# A nanobody interface with FliJ

The target is the flagellar protein FliJ from Enterobacteriaceae.

Target sequence: MQSKRLVRFYDEHCSRTITQIADCENTLNVLNEKLQDICQQSSELQQQLILLWQDHVGATLTQKDLYLLRRKEALILSYYEELQLQAQETKLFIEESIETRNQLYKLRLHYGKKKNKWEWMSERDRKSRIRKDIHKDGQAAEECVTWINQ

Starting nanobody: QVQLQESGGGLVQAGGSLRLSCAASGRTSSIRIIGWFRQAPGKEREFVAAISLSIGFTKYVDSVKGRFTISRDNSKNTVYLEMNSLKPEDTAVYYCGALERPLSLPQGPDDYDYWGQGTQVTVSS

Predicted complex (target, then binder):
Amino acid sequence: MQSKRLVRFYDEHCSRTITQIADCENTLNVLNEKLQDICQQSSELQQQLILLWQDHVGATLTQKDLYLLRRKEALILSYYEELQLQAQETKLFIEESIETRNQLYKLRLHYGKKKNKWEWMSERDRKSRIRKDIHKDGQAAEECVTWINQ
Amino acid sequence: QVQLQESGGGLVQAGGSLRLSCAASGRTSSIRIIGWFRQAPGKEREFVAAISLSIGFTKYVDSVKGRFTISRDNSKNTVYLEMNSLKPEDTAVYYCGALERPLSLPQGPDDYDYWGQGTQVTVSS
Repeated sequence: MQSKRLVRFYDEHCSRTITQIADCENTLNVLNEKLQDICQQSSELQQQLILLWQDHVGATLTQKDLYLLRRKEALILSYYEELQLQAQETKLFIEESIETRNQLYKLRLHYGKKKNKWEWMSERDRKSRIRKDIHKDGQAAEECVTWINQ
Repeated sequence: QVQLQESGGGLVQAGGSLRLSCAASGRTSSIRIIGWFRQAPGKEREFVAAISLSIGFTKYVDSVKGRFTISRDNSKNTVYLEMNSLKPEDTAVYYCGALERPLSLPQGPDDYDYWGQGTQVTVSS
């Protein structure tokens, strides 16, 4: 009876840990998609920078034209820098989530081993009771035969 | 520099709700993360919830998960803490903190650079 309660206890904790791992996996999927989106936006801004100056190759530019181009370039670069900060933050969230998942994997293994231990002990105890019952029945039959011949 | 002002505290009965506000002023464009902490008398300031202002991810302490919601309104430079199903153990002075570094929502108060003055939340039985 004690072994059966422990099997149920560890089975429930193992199942809860499996759910927690699934939640971690969903979080990692969202974070990786966000990182991929950030990388794509960064690439698009790099292309805008190339096109900004490429459109004026060989052109004569006034001082006002250069000022406006430099202002636009500075704006694109500031957006690019913000995306790099967001990528850094997202990577930190990913690292934290991976560590959490790793800890949950270890915990699931721990609960699984404990469940298996108590399942084994529960079955051992059942077999021991069955052997005692068989031996007691056989012993009673032998004792009965012995004194009847008296 | 950055200034933070909490508001919305008060007295409420158990099971009730409050919404706290953390309004930021000054050089607000440098803030990456705002977190809520609380401090009961004789206890250390403990983490409640945090939000990334740039990417919107949130983190909560287990004891408030499902009851409290942190959100942001970047147009008003304000972060909110919606507190539902309040319990007497939620009674504390609530502080908002801000930090300028790109971190993964730290739960330690030492990681935060700026603090508000706090707002009292009292939950009666």

All structures and binding effects here are computed predictions, and none has been checked by experiment.

## Contacts across the three binding loops

The first candidate is Ile55Tyr, in the nanobody's CDR2 (numbering is sequential along each chain, not an antibody scheme). Ile55 rests against the target's Lys34, Gln86 and Phe93. The modelled interface deteriorates sharply, and no reliable pose emerges. The long tyrosine ring may not fit a space suited to a compact, branched side chain.

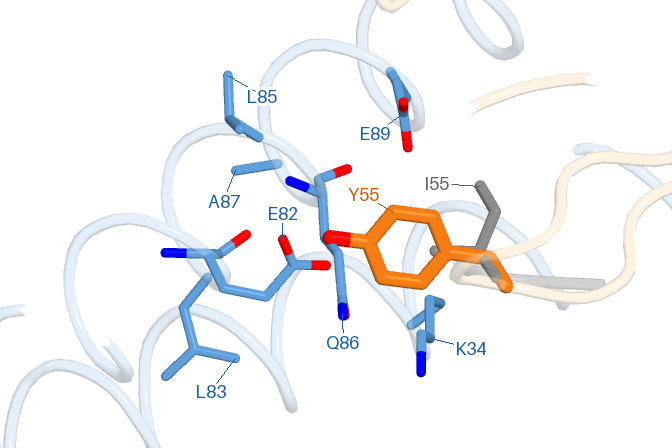
Ile55Tyr overlaid on the baseline pose near target Lys34, Gln86 and Glu89, with the old side chain gray, the new one orange and target residues blue. Throughout, dashed lines are the polar contacts of just the one model drawn; some don't hold up in repeat predictions, and the text doesn't count them.

Pro102Met changes a CDR3 residue that lies against the target's Gln88 and Glu89. Predicted affinity falls steeply, and the binder's position becomes uncertain. Proline restricts the backbone, so a flexible methionine may cost the loop its shape.

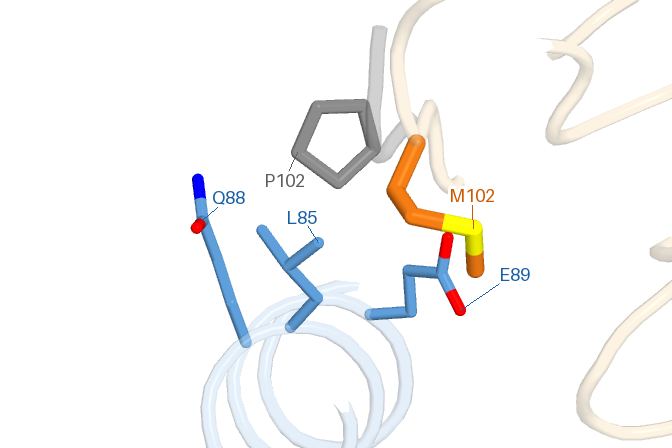
Pro102Met overlaid on the baseline pose, with target Leu85, Gln88 and Glu89.

In CDR1, Arg32Asp replaces an arginine that forms salt bridges to the target's Glu82 and Glu89 and leans on Leu85. The swap is predicted to weaken binding greatly, leaving no dependable pose. Charge is the likely cause, since aspartate would repel the glutamates that arginine attracts.

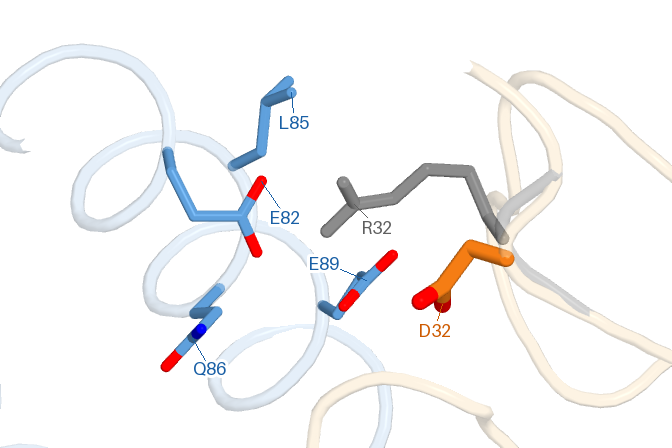
Arg32Asp overlaid on the baseline pose, with target Glu82, Leu85 and Glu89.

Lys59Asn alters the CDR2 lysine that makes a salt bridge with the target's Glu96. The modelled interaction gets much weaker, with no settled placement. Asparagine is shorter and neutral, so it probably cannot replace that pairing.

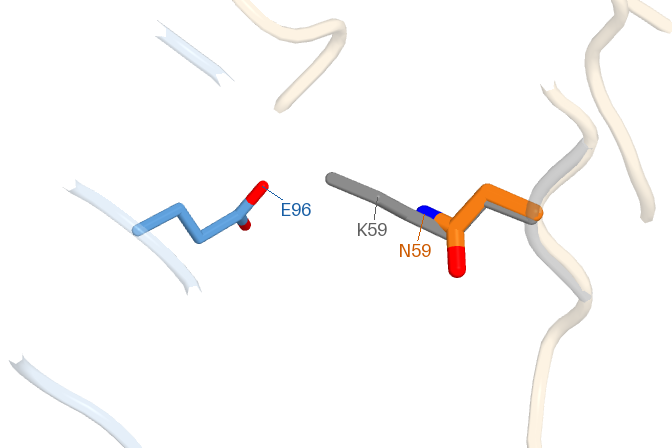
Lys59Asn overlaid on the baseline pose, with target Glu96.

The next candidate combines Ser54Leu with Ile55Tyr. Ser54 touches the target's Gln86 and hydrogen-bonds to Glu89, while Ile55 meets Lys34, Gln86 and Phe93. The modelled interface deteriorates severely and has no trustworthy pose. Leucine lacks the serine hydroxyl, but the tyrosine does comparable harm alone, so leucine's own effect is unknown.

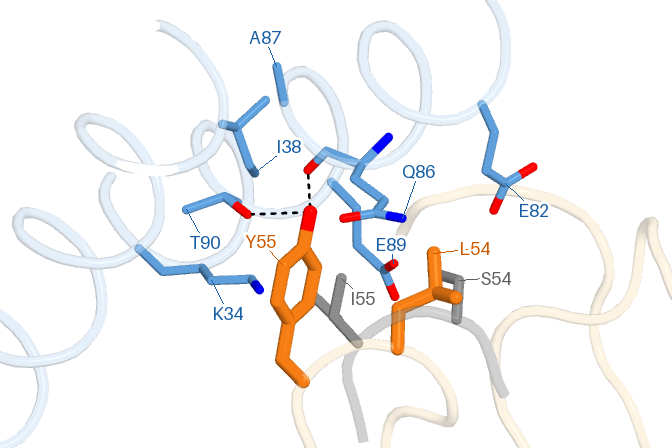
Ser54Leu and Ile55Tyr, with target residues including Lys34, Gln86 and Glu89.

Ser54Asp and Phe57Gln together change the serine beside the target's Gln86 and Glu89 and the CDR2 ring that covers its Leu31 and Phe93. Predicted affinity falls far below the baseline, and the complex is poorly defined. Aspartate would put a negative charge near a glutamate, and glutamine would put a polar group on a hydrophobic patch. Either could be responsible.

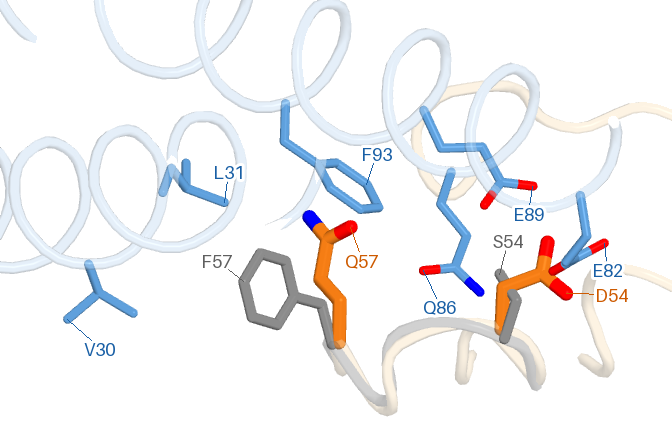
Ser54Asp and Phe57Gln overlaid on the baseline pose, with target residues including Leu31, Glu89 and Phe93.

## The surface around the target's Phe93

Ile55Val comes with Ser104Pro. Ile55 sits among the target's Lys34, Gln86 and Phe93, and Ser104, in CDR3, touches Leu92 and Phe93. The pair is predicted to weaken binding substantially, and no clear pose remains. Valine may leave a gap and proline may distort the loop, but their effects cannot be separated.

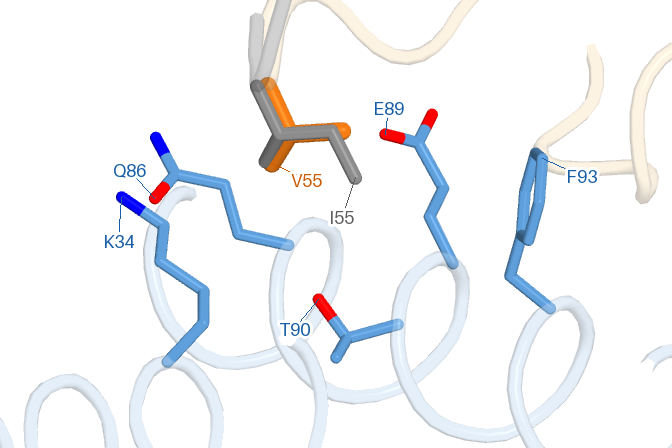
Ile55Val, with target residues including Lys34, Gln86 and Phe93.

Phe57Arg and Ser104Thr act on two neighbours of the target's Phe93, with Phe57 also reaching Leu31 and Ser104 reaching Leu92. The modelled interaction gets far weaker, with no convincing placement. Arginine would bring a positive charge to a hydrophobic patch close to the target's Lys34, while threonine adds a branch that might crowd CDR3.

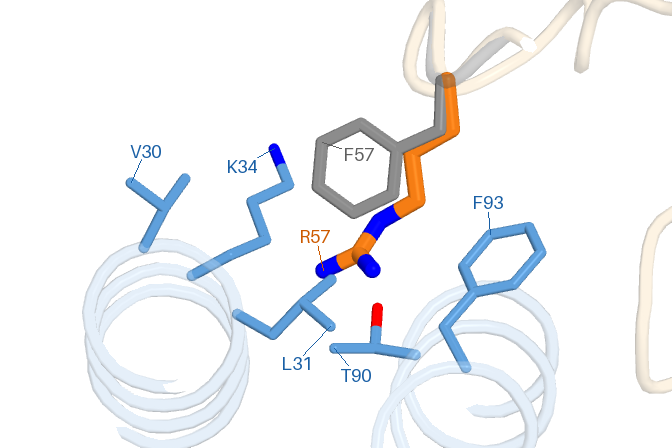
Phe57Arg overlaid on the baseline pose, with target residues including Leu31, Lys34 and Phe93.

Ile55Phe tests a purely hydrophobic ring where isoleucine meets the target's Lys34, Gln86 and Phe93. Predicted affinity falls heavily, and the pose is again unreliable. Phenylalanine fares like tyrosine, which suggests that ring size or shape matters more than the tyrosine hydroxyl.

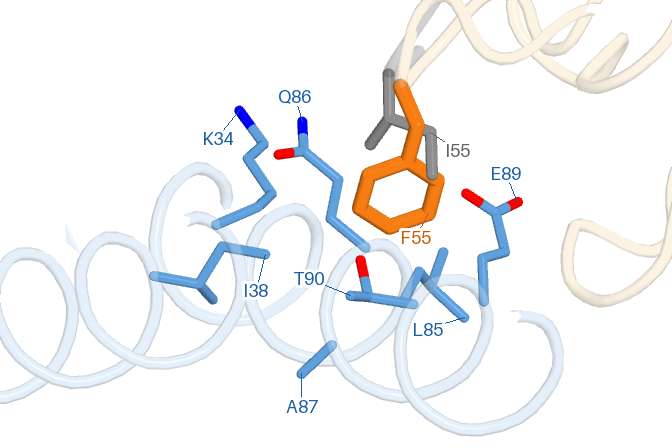
Ile55Phe overlaid on the baseline pose, with target residues including Lys34, Gln86 and Thr90.

Ser104Val changes only the serine next to the target's Leu92 and Phe93. The modelled interface deteriorates greatly and loses its defined pose. Although valine would seem to suit those hydrophobic neighbours, branching close to the backbone may be hard for this loop to accommodate.

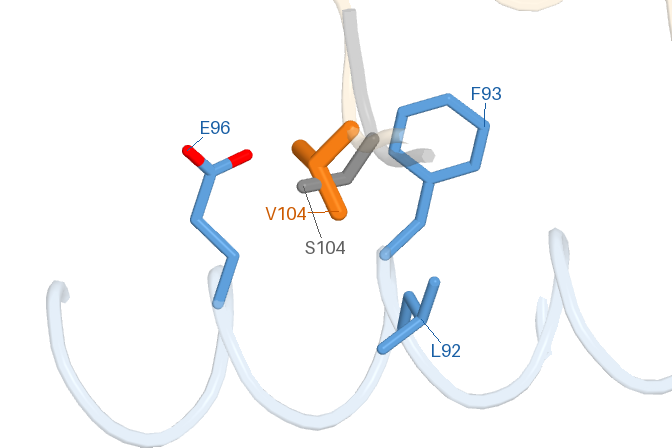
Ser104Val, with target Leu92, Phe93 and Glu96.

Lys59Thr and Ser104Gly shorten both the lysine paired with the target's Glu96 and the serine touching Leu92 and Phe93. This candidate is predicted to weaken binding by a wide margin, with no firm placement. Losing the salt bridge could be enough, as Lys59Asn suggests, though glycine may also loosen CDR3.

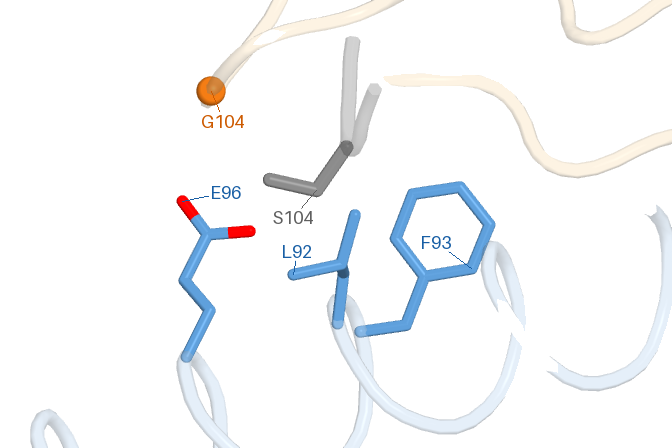
Ser104Gly overlaid on the baseline pose, with target Leu92, Phe93 and Glu96.

Ser104Ile puts a larger hydrophobic group in place of the serine beside the target's Leu92 and Phe93. The modelled interaction gets much weaker, and the binder finds no credible pose. As with valine, branching or loss of the hydroxyl may be the problem. The starting design is still the baseline.

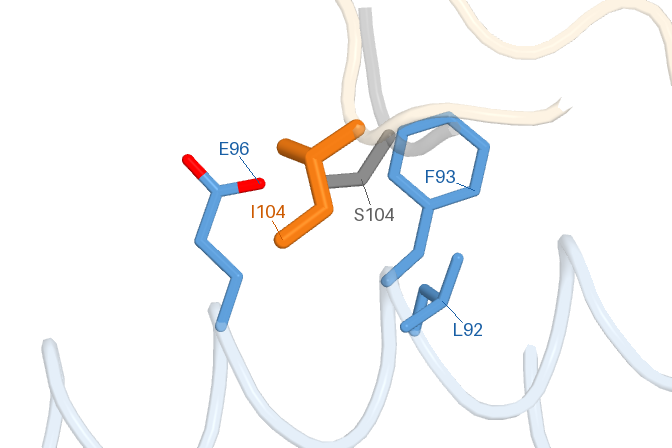
Ser104Ile, with target Leu92, Phe93 and Glu96.

## CDR3 and its interplay with CDR2

Leu103Lys changes a CDR3 residue that only grazes the target's Leu92 and Phe93. The modelled interface improves, and this candidate becomes the baseline.

Lys103 merely brushes Leu92, so the main differences lie elsewhere. The target's Glu89 gains a hydrogen bond from the binder's Ser52 and packing from Arg32 and Ile55. Meanwhile the binder's Ser54, Pro102 and Ser104 lose packing against Gln86, Gln88 and Leu92, respectively. Lysine may suit a largely exposed position and let the loops settle differently, but its own contacts do not explain the gain.

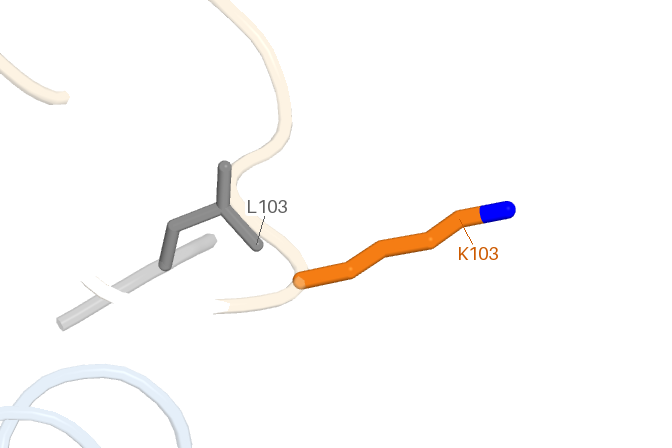
Leu103Lys with the old binder overlaid on the new pose, where no target residue is close enough to be drawn.

Ser52Ala in CDR2 is paired with Leu105Met in CDR3. Ser52 hydrogen-bonds to the target's Glu89 and touches Phe93, while Leu105 lies against Phe93 and Glu96. Predicted affinity rises, and both swaps join the baseline.

Ala52 keeps the Phe93 contact without the hydrogen bond, and Met105 has the same partners as leucine. The binder's Ser54 shifts its hydrogen bonding from the target's Glu89 to Glu82 and Gln86. That rearrangement may help, as may a closer fit of alanine or flexible methionine around Phe93, but neither swap can be credited alone.

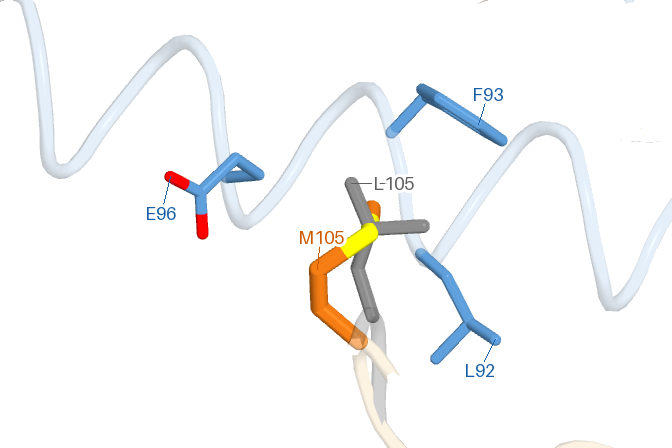
Leu105Met, with target Leu92, Phe93 and Glu96.

Gly108Pro stiffens CDR3 at a position with no lasting target contact. The modelled interaction gets weaker, so the baseline keeps its glycine.

Pro108 also stays clear of the target. Packing appears between the binder's Ile33 and the target's Phe93, between Phe57 and Thr27, and between Pro102 and Glu89. However, Ser54 loses its hydrogen bond to the target's Gln86, and Ile55 pulls away from Glu89 and Thr90. In this setting, the proline may shift the binder at the expense of CDR2's fit.

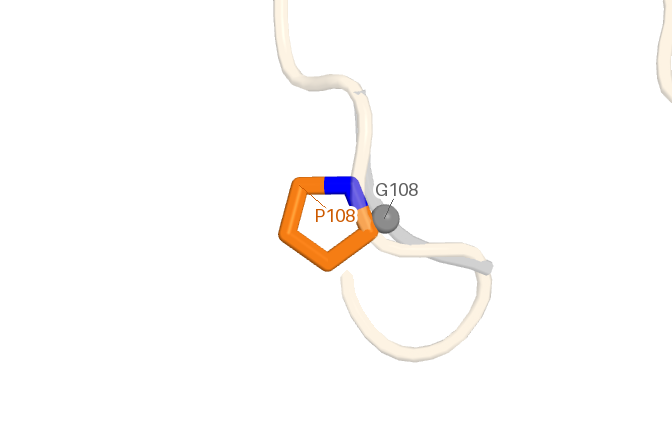
Gly108Pro with the old binder overlaid on the new pose, where no target residue lies near enough to be drawn.

Ser54Ala and Gln107Gly replace two hydrogen-bonding residues. Ser54 bonds to the target's Glu82 and Gln86, and Gln107, in CDR3, bonds to Glu96. The modelled interface deteriorates sharply, with no reliable pose, and neither swap is kept. The missing serine hydroxyl or a more mobile CDR3 could account for this.

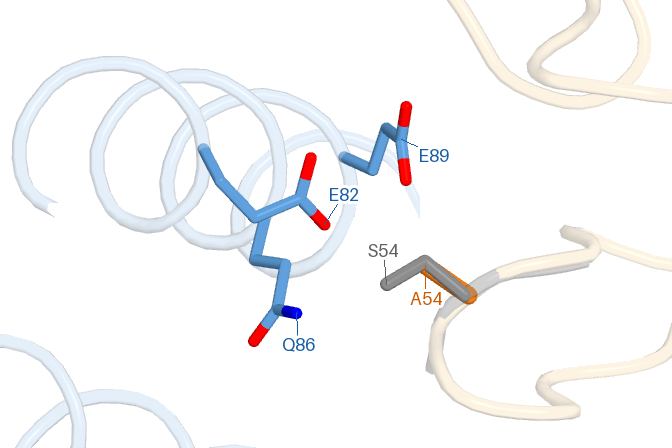
Ser54Ala overlaid on the baseline pose, with target Glu82, Gln86 and Glu89.

Gln107Pro and Gly108Pro replace the glutamine bonded to the target's Glu96 and the adjacent glycine, which has no persistent target contact. The pair is predicted to strengthen binding, and both prolines enter the baseline.

Neither proline holds a steady contact with the target, and the binder's Met105 no longer touches Glu96, so the contacts offer no explanation. With the binder's Pro106 and Pro109 on either side, the run of prolines may hold CDR3 in a useful shape. Gly108Pro alone lowers predicted affinity and Gln107Pro is untested alone, so the gain belongs to the combination. It also shows that the Gln107 hydrogen bond is dispensable here.

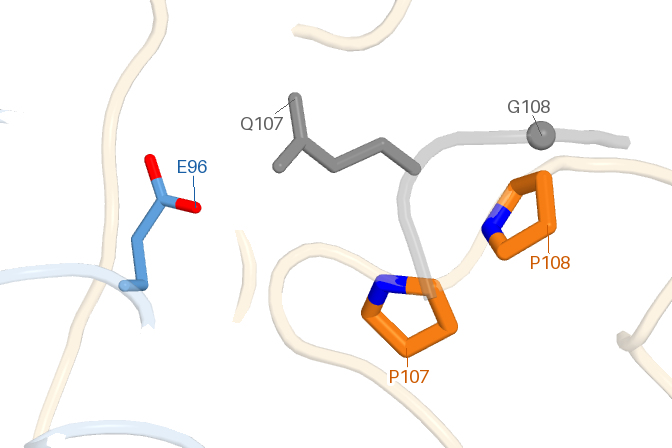
Gln107Pro and Gly108Pro, with target Glu96.

Ile55Leu and Met105Ile exchange hydrophobic side chains for others of similar size. Ile55 by now contacts the target's Lys34, Gln86, Glu89, Thr90 and Phe93, and Met105 contacts Leu92 and Phe93. Predicted affinity falls a long way, and the baseline stands.

Ile105 keeps methionine's partners, whereas Leu55 retains only Gln86. This points to the altered branching at position 55 as the likelier cause, although the swaps are not tested separately.

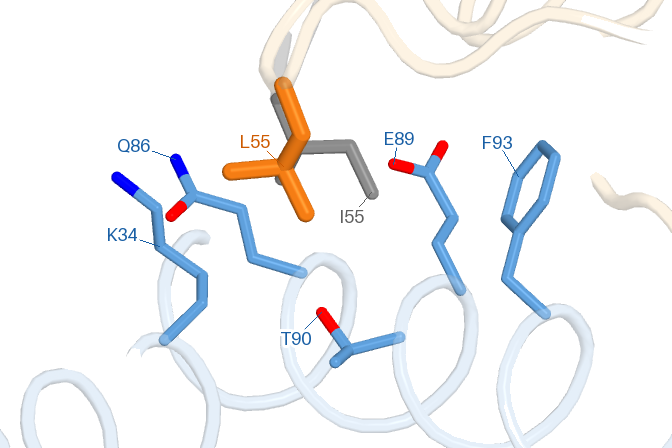
Ile55Leu, with target Lys34, Gln86, Glu89, Thr90 and Phe93.

## The interface as a whole

The best design carries Ser52Ala, Leu103Lys, Leu105Met, Gln107Pro and Gly108Pro. It has a confidently modelled interface and is predicted to bind far better than the starting nanobody.

Final sequence: QVQLQESGGGLVQAGGSLRLSCAASGRTSSIRIIGWFRQAPGKEREFVAAIALSIGFTKYVDSVKGRFTISRDNSKNTVYLEMNSLKPEDTAVYYCGALERPKSMPPPPDDYDYWGQGTQVTVSS

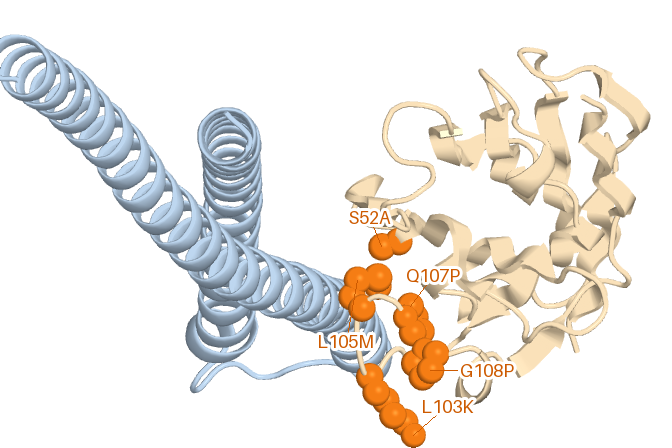
The final complex, with the target pale blue, the binder pale orange and side chains that differ from the start shown as orange spheres.

The predictions favor a binder that covers the hydrophobic patch around Phe93 on the target's helices and pairs positive charges with the glutamates flanking it. The binder's Arg32 bridges Glu82 and Glu89, and its Lys59 bridges Glu96. Ser54 supplies a small hydrogen-bonding group for the target's Glu82 and Gln86, though it is only ever changed alongside another residue.

On the patch, the predictions favor isoleucine at binder position 55, fitted among the target's Lys34, Gln86, Glu89, Thr90 and Phe93. The binder's aromatic Phe57 covers Val30, Leu31, Lys34 and Phe93. Its small Ala52 and flexible Met105, introduced together, also meet Phe93, while Met105 and Pro102 lie against Leu92. Elsewhere in CDR3, the models prefer lysine at 103, serine at 104 and prolines at 107 and 108 together, possibly for the loop shape they give.

The predictions argue against reversing the charge at binder position 32 or removing it at 59, and against aromatic rings at 55, methionine at 102, branched hydrophobic residues at 104 and proline at 108 without its partner at 107. Polar replacements for Phe57 and even close relatives of Ile55 also look risky, although that evidence comes only from paired swaps.